Fitting a nanobody to the strands of a Cu-Zn superoxide dismutase

An arginine stands out on the beta sheet of this target, a Cu-Zn superoxide dismutase from an unclassified Elusimicrobiota bacterium. Its long, charged side chain lies near small threonines and alanines, along with lysines and glutamates. Our binder is a nanobody with three binding loops, CDR1, CDR2 and CDR3. All structures and outcomes here are computed predictions, plausible but untested by experiment.

The target sequence: MKNTFRAGAGVLLSAALAFAGTKTDVGAARIAGTAKDSSLSGTARFEEVKGGLKLTLALSGAPSGTHALHIHEFGDCSDSGNAAGGHYNPDGAPHGNALKDGKRAHPGDLGNVTITDGKLAFEAVLPRVSLNSGRRPVAGRTIVLHEKADDFGQPVGNAGARVACGVIAVVGKKNPERK

The starting nanobody: QVQLVESGGGLVQAGGSLRLSCAASGNNPDFYKVGWYRQTPGSQRELVATILGATSTNAGNTNYVDSVKGRFTISGDNAKNTVYLQMSSLKPEDTAVYYCNLRDLWGDIFGNDEYWGQGTQVTVSS

Numbering runs sequentially along each chain, without an antibody scheme, and the target's arginine is Arg45. Substitutions are always in the nanobody. Each design is compared with the reference, the best design so far, which is initially the starting nanobody.

Design 1 changes Lys33 to Arg and Thr57 to Leu. The lysine rests against target Glu123 and forms a salt bridge with it, while the threonine touches target Thr116. The pair is predicted to impair binding. Arg33 keeps the salt bridge but loses the packing, and Leu57 finds no lasting partner, so both larger side chains seem to fit less closely.

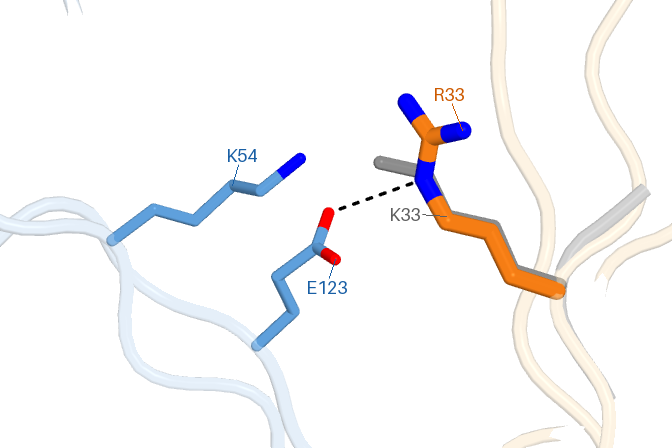
Lys33 to Arg, with the old side chain in gray, the new one in orange, and target Lys54 and Glu123 in blue. In every panel, a dashed line is a polar contact in that particular model; a bond that most other predictions lack is treated as absent in the text.

Design 2 changes Leu52 to Val, Trp106 to Phe and Glu114 to Asp. Leu52 lies on target residues 121 to 123, Trp106 spans target residues 41 to 43 and 58 to 60, and Glu114 has no stable contact. This is predicted to improve binding, and design 2 becomes the reference. The nanobody shifts: Val52 keeps the same partners, Phe106 settles on target Thr43, Arg45, Thr56 and Ala58, and binder Thr55 and Thr57 gain hydrogen bonds to target Thr116. Smaller hydrophobic side chains may allow this new seating, though no single substitution can be credited.

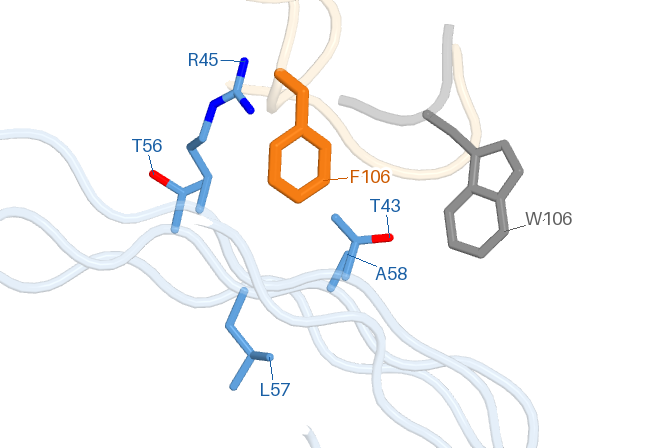
Trp106 to Phe, with target Thr43, Arg45, Thr56 and Ala58.

Design 3 changes Val52 to Ile and Gly53 to Asn. The valine covers target Ala121, Phe122 and Glu123, and the glycine grazes Ala121. These substitutions are expected to hurt. Ile52 loses target Phe122, Asn53 gains nothing, and binder Thr55 gives up its hydrogen bond to target Thr116. The added bulk may nudge CDR2 out of place.

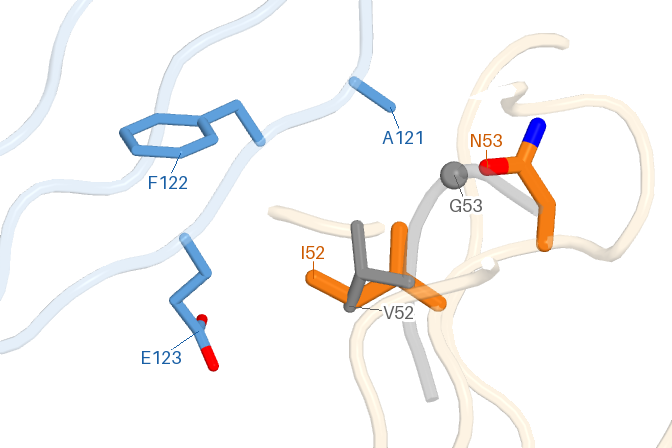
Val52 to Ile and Gly53 to Asn, beside target Ala121, Phe122 and Glu123.

Design 4 changes Gly53 to Asp, next to target Ala121, and Asn58 to Gly. The asparagine touches target Thr114 and hydrogen bonds to its backbone. Binding is predicted to weaken greatly. No reliable bound arrangement emerges, so contacts cannot explain the result. A charge beside a nonpolar residue and a floppier loop are both possible causes.

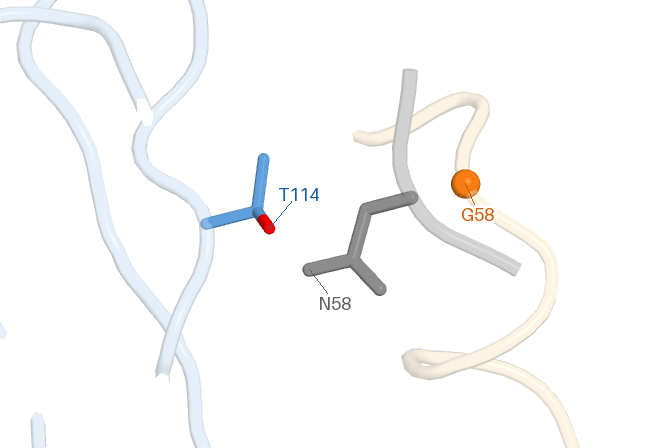
Asn58 to Gly, with target Thr114.

Design 5 changes Phe31 to His, Val52 to Ile and Asp108 to Ala. Phe31 bridges two target strands, at Ala58 and Leu59 and at residues 119 to 121. Val52 sits on target residues 121 to 123, and Asp108 pairs with target Lys174. The combination is predicted to be deleterious. In a shifted pose, Ile52 keeps its partners and His31 hydrogen bonds to target Ser60 and the Leu59 backbone. However, the salt bridge and the hydrogen bonds to target Thr116 disappear, and these losses probably outweigh the gains.

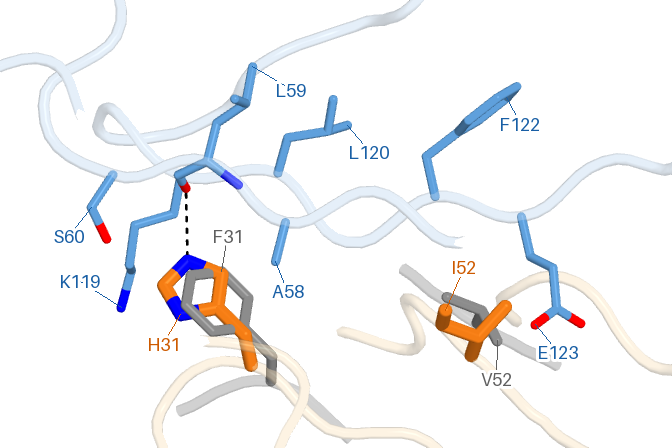
Phe31 to His and Val52 to Ile, with target residues including Leu59, Ser60, Lys119 and Phe122.

Design 6 changes Leu105 to Lys and Ile109 to Pro. The leucine contacts target Thr56 and Ala121, and the isoleucine leans on target Arg45. The pair is expected to reduce affinity sharply, and the nanobody can no longer be placed with confidence. Lysine would bring a charge into a largely nonpolar contact, and proline may distort CDR3.

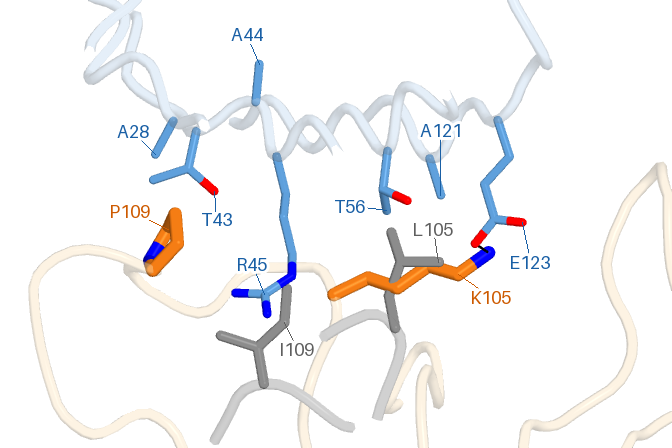
Leu105 to Lys and Ile109 to Pro, with target residues including Arg45, Thr56 and Ala121.

Design 7 changes Asp30 to Glu, Thr57 to Ala and Arg103 to Pro. Asp30 brushes target Lys119, Thr57 hydrogen bonds to target Thr116, and Arg103 has no persistent partner. The set is predicted to impair binding severely. Ala57 lacks the hydroxyl for that bond, the nanobody moves, and binder Phe31 loses much of its packing. Pro103 makes no lasting contact either, but it could reshape its loop.

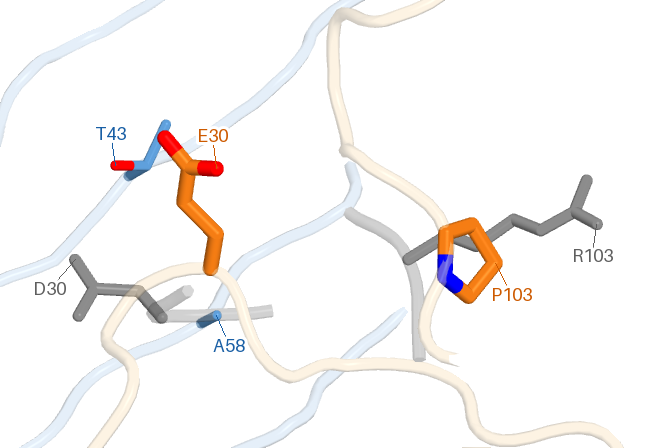
Asp30 to Glu and Arg103 to Pro, with target Thr43 and Ala58.

Design 8 changes Leu105 to Ile and Phe110 to Gly. The leucine sits on target Thr56 and Ala121, while the phenylalanine has no regular contact. This is expected to enhance affinity, and design 8 becomes the reference. Ile105 keeps both partners. Binder Phe106 gains a backbone hydrogen bond to target Arg45, as binder Ile109 lets go of that arginine. The branching of isoleucine or the flexibility of glycine may let the CDR3 backbone approach the strand.

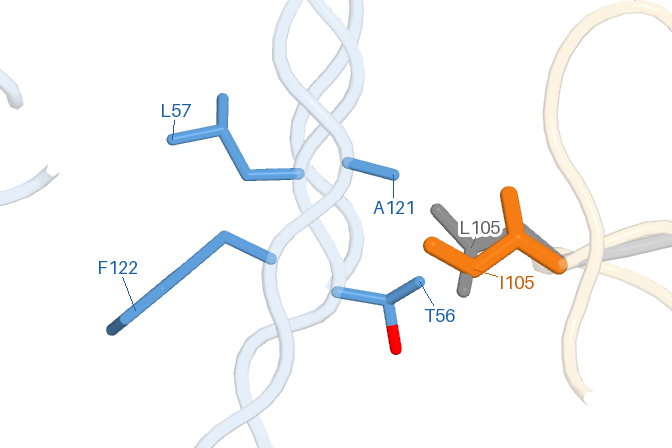
Leu105 to Ile, among target Thr56, Leu57, Ala121 and Phe122.

Design 9 changes Phe31 to Met and Thr55 to Leu. The ring lies across the target strands carrying Ala58 and Leu120, and the threonine hydrogen bonds to target Thr116. The pair is predicted to be strongly deleterious. Met31 retains only target Ala58, Leu55 merely skims target Lys119, and in the shifted pose CDR2 loses its bonds to target Thr114 and Thr116. A flexible chain probably replaces a flat ring poorly, and leucine offers no hydroxyl.

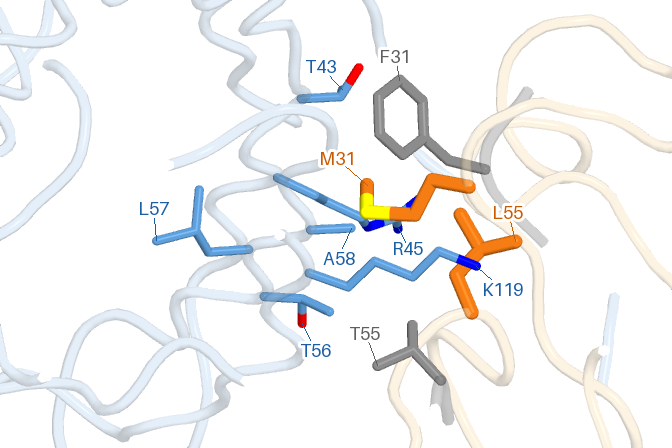
Phe31 to Met and Thr55 to Leu, with target residues including Ala58 and Lys119.

Design 10 changes Val52 to Ile and Ile105 back to Leu. Both old residues touch target Ala121, with the valine also on target Phe122 and the isoleucine on target Thr56. These substitutions are expected to hurt a great deal. Ile52 keeps its contacts, but the pose moves, binder Leu105 and Phe31 lose target Ala121, and binder Thr55 loses its bond to target Thr116. Packing around this alanine appears sensitive even to small changes in shape.

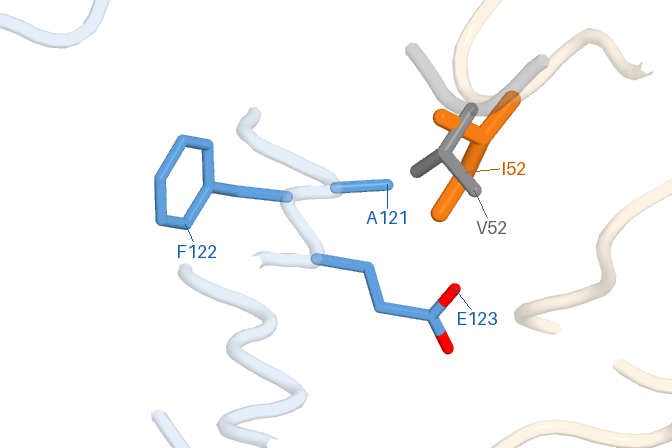
Val52 to Ile, beside target Ala121, Phe122 and Glu123.

Design 11 changes Asn58 to Ser and Asp108 to Glu. Asn58 hydrogen bonds to the backbone of target Thr114. Asp108 lies near the like-charged target Glu47 and has no salt bridge in this reference. The pair is predicted to strengthen binding, making design 11 the reference. Ser58 still touches Thr114 without the hydrogen bond, and Glu108, though still near Glu47, forms a salt bridge with target Lys174. Glutamate's longer reach is a plausible explanation, but serine may contribute.

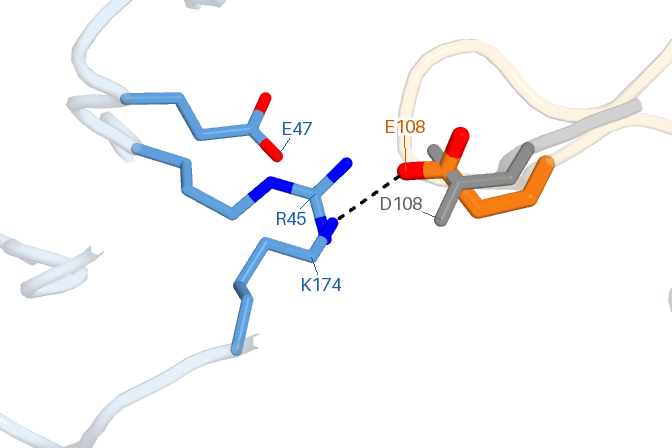
Asp108 to Glu, with target Arg45, Glu47 and Lys174.

Design 12 changes Lys33 to Leu, Thr57 to Val and Phe106 to Gly. On the target, these residues engage Glu123, Thr116 and the patch around Arg45, respectively. The set is predicted to weaken binding greatly. Leu33 touches Glu123 without a salt bridge, Val57 moves to target Lys119, and Gly106 hardly reaches target Ala58. The displaced nanobody makes new polar contacts, which apparently cannot make up for the missing ring, charge and hydroxyl.

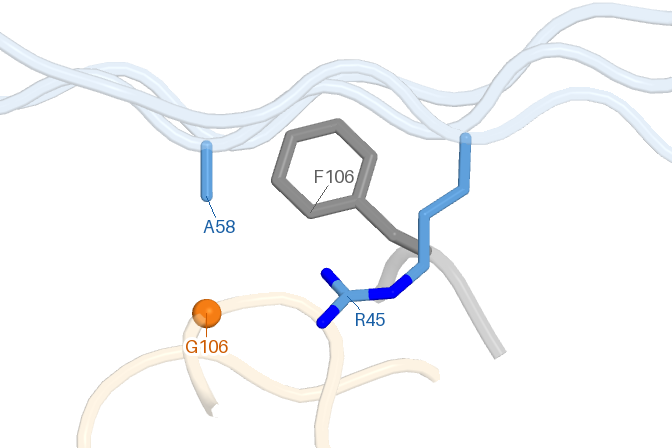
Phe106 to Gly, with target Arg45 and Ala58.

Design 13 changes Phe106 to Thr and Glu108 to Arg. The ring covers target Thr43, Arg45, Thr56 and Ala58, and the glutamate pairs with target Lys174. Affinity is expected to fall steeply, and no trustworthy pose results. Threonine is probably too small for this patch, and the new arginine may be repelled by target Lys174 and Arg45.

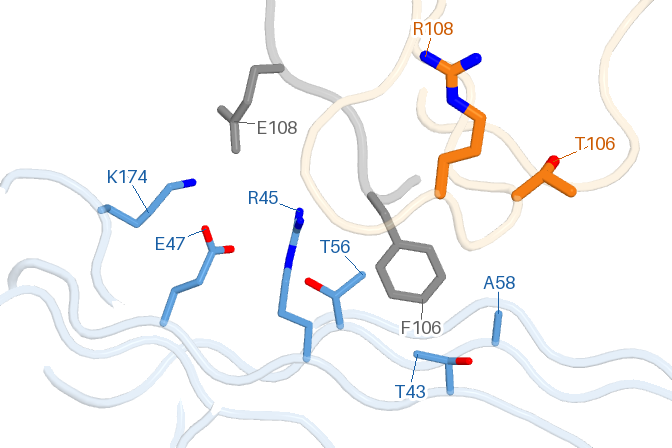
Phe106 to Thr and Glu108 to Arg, with target residues including Thr43, Arg45, Glu47 and Lys174.

Design 14 changes Thr55 to Tyr and Ser58 to His. Thr55 hydrogen bonds to target Thr116, and Ser58 rests on target Thr114. This is predicted to impair binding. Tyr55 only grazes target Lys119, His58 has no stable contact, and binder Thr57 also loses its bond to Thr116. Rings seem too bulky for this stretch of CDR2.

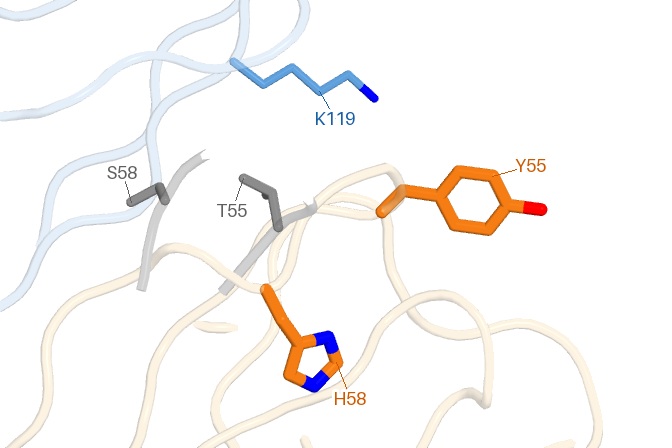
Thr55 to Tyr and Ser58 to His, with target Lys119.

Design 15 changes Thr57 to Tyr and Ile105 to Trp. The threonine bonds to target Thr116, and the isoleucine lies against target Thr56 and Ala121. The pair is predicted to be highly deleterious. With no dependable model of the complex, we can only suppose that the large rings crowd sites suited to smaller residues.

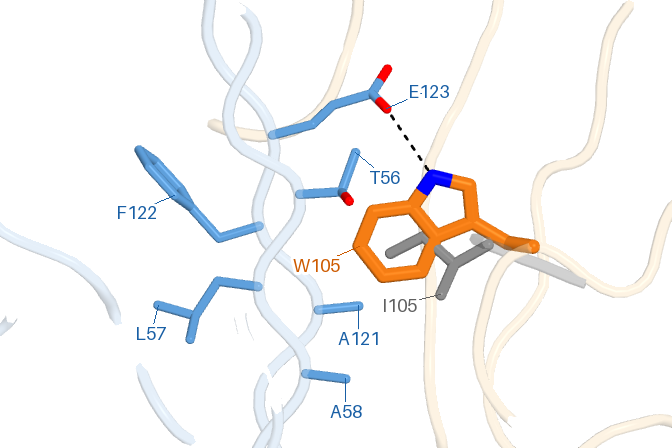
Ile105 to Trp, with target residues including Thr56, Ala58 and Ala121.

Design 16 changes Thr57 to Val and Ile105 to Pro, starting from those same contacts with target Thr116, Thr56 and Ala121. It is expected to reduce affinity greatly. Val57 touches Thr116 but cannot hydrogen bond through its side chain, and Pro105 makes only glancing contact. The pose shifts, and binder Thr55 leaves Thr116. Both the lost hydroxyl and a constrained CDR3 backbone may contribute.

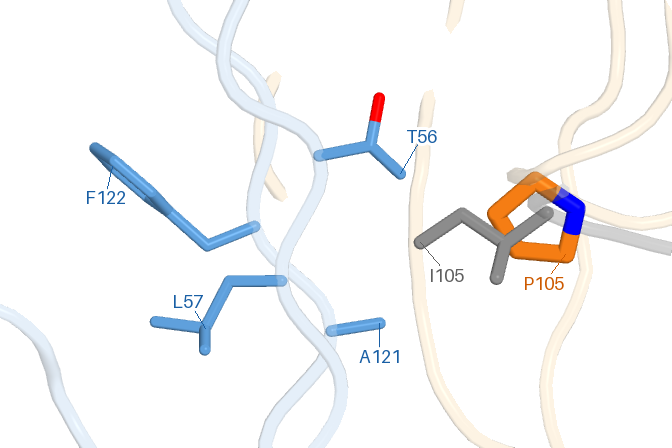
Ile105 to Pro, with target Thr56, Leu57, Ala121 and Phe122.

The best design overall is design 11, which is predicted to bind far better than the start. It carries Leu52 to Val, Asn58 to Ser, Leu105 to Ile, Trp106 to Phe, Asp108 to Glu, Phe110 to Gly and Glu114 to Asp.

Its sequence: QVQLVESGGGLVQAGGSLRLSCAASGNNPDFYKVGWYRQTPGSQRELVATIVGATSTSAGNTNYVDSVKGRFTISGDNAKNTVYLQMSSLKPEDTAVYYCNLRDIFGEIGGNDDYWGQGTQVTVSS

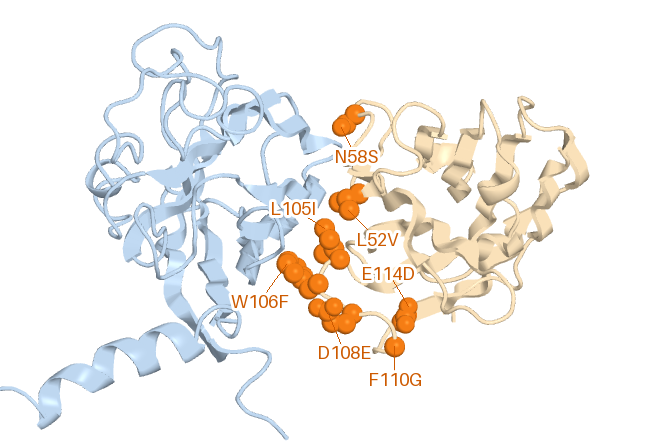
The final complex, with the target in pale blue, the nanobody in pale orange and the substituted side chains as orange spheres.

What does this target want from a binder? Every design combines substitutions, so the preference at any one position is an inference. The predictions favor closely sized hydrophobic residues on the sheet: phenylalanine at binder position 31 across two strands, phenylalanine at 106 beside target Arg45, and valine at 52 with isoleucine at 105 around target Ala121. In CDR2 they favor small polar residues, with Thr55 and Thr57 hydrogen bonding to target Thr116 and Ser58 resting on target Thr114. Salt bridges from binder Lys33 to target Glu123 and from binder Glu108 to target Lys174 complete the pattern.

The predictions disfavor designs that add bulk at binder positions 52 and 53, replace either phenylalanine or either of those threonines, or remove the charge at 33 or 108. They also argue against a positive charge at 105 or 108, tryptophan at 105, and proline at 103, 105 or 109.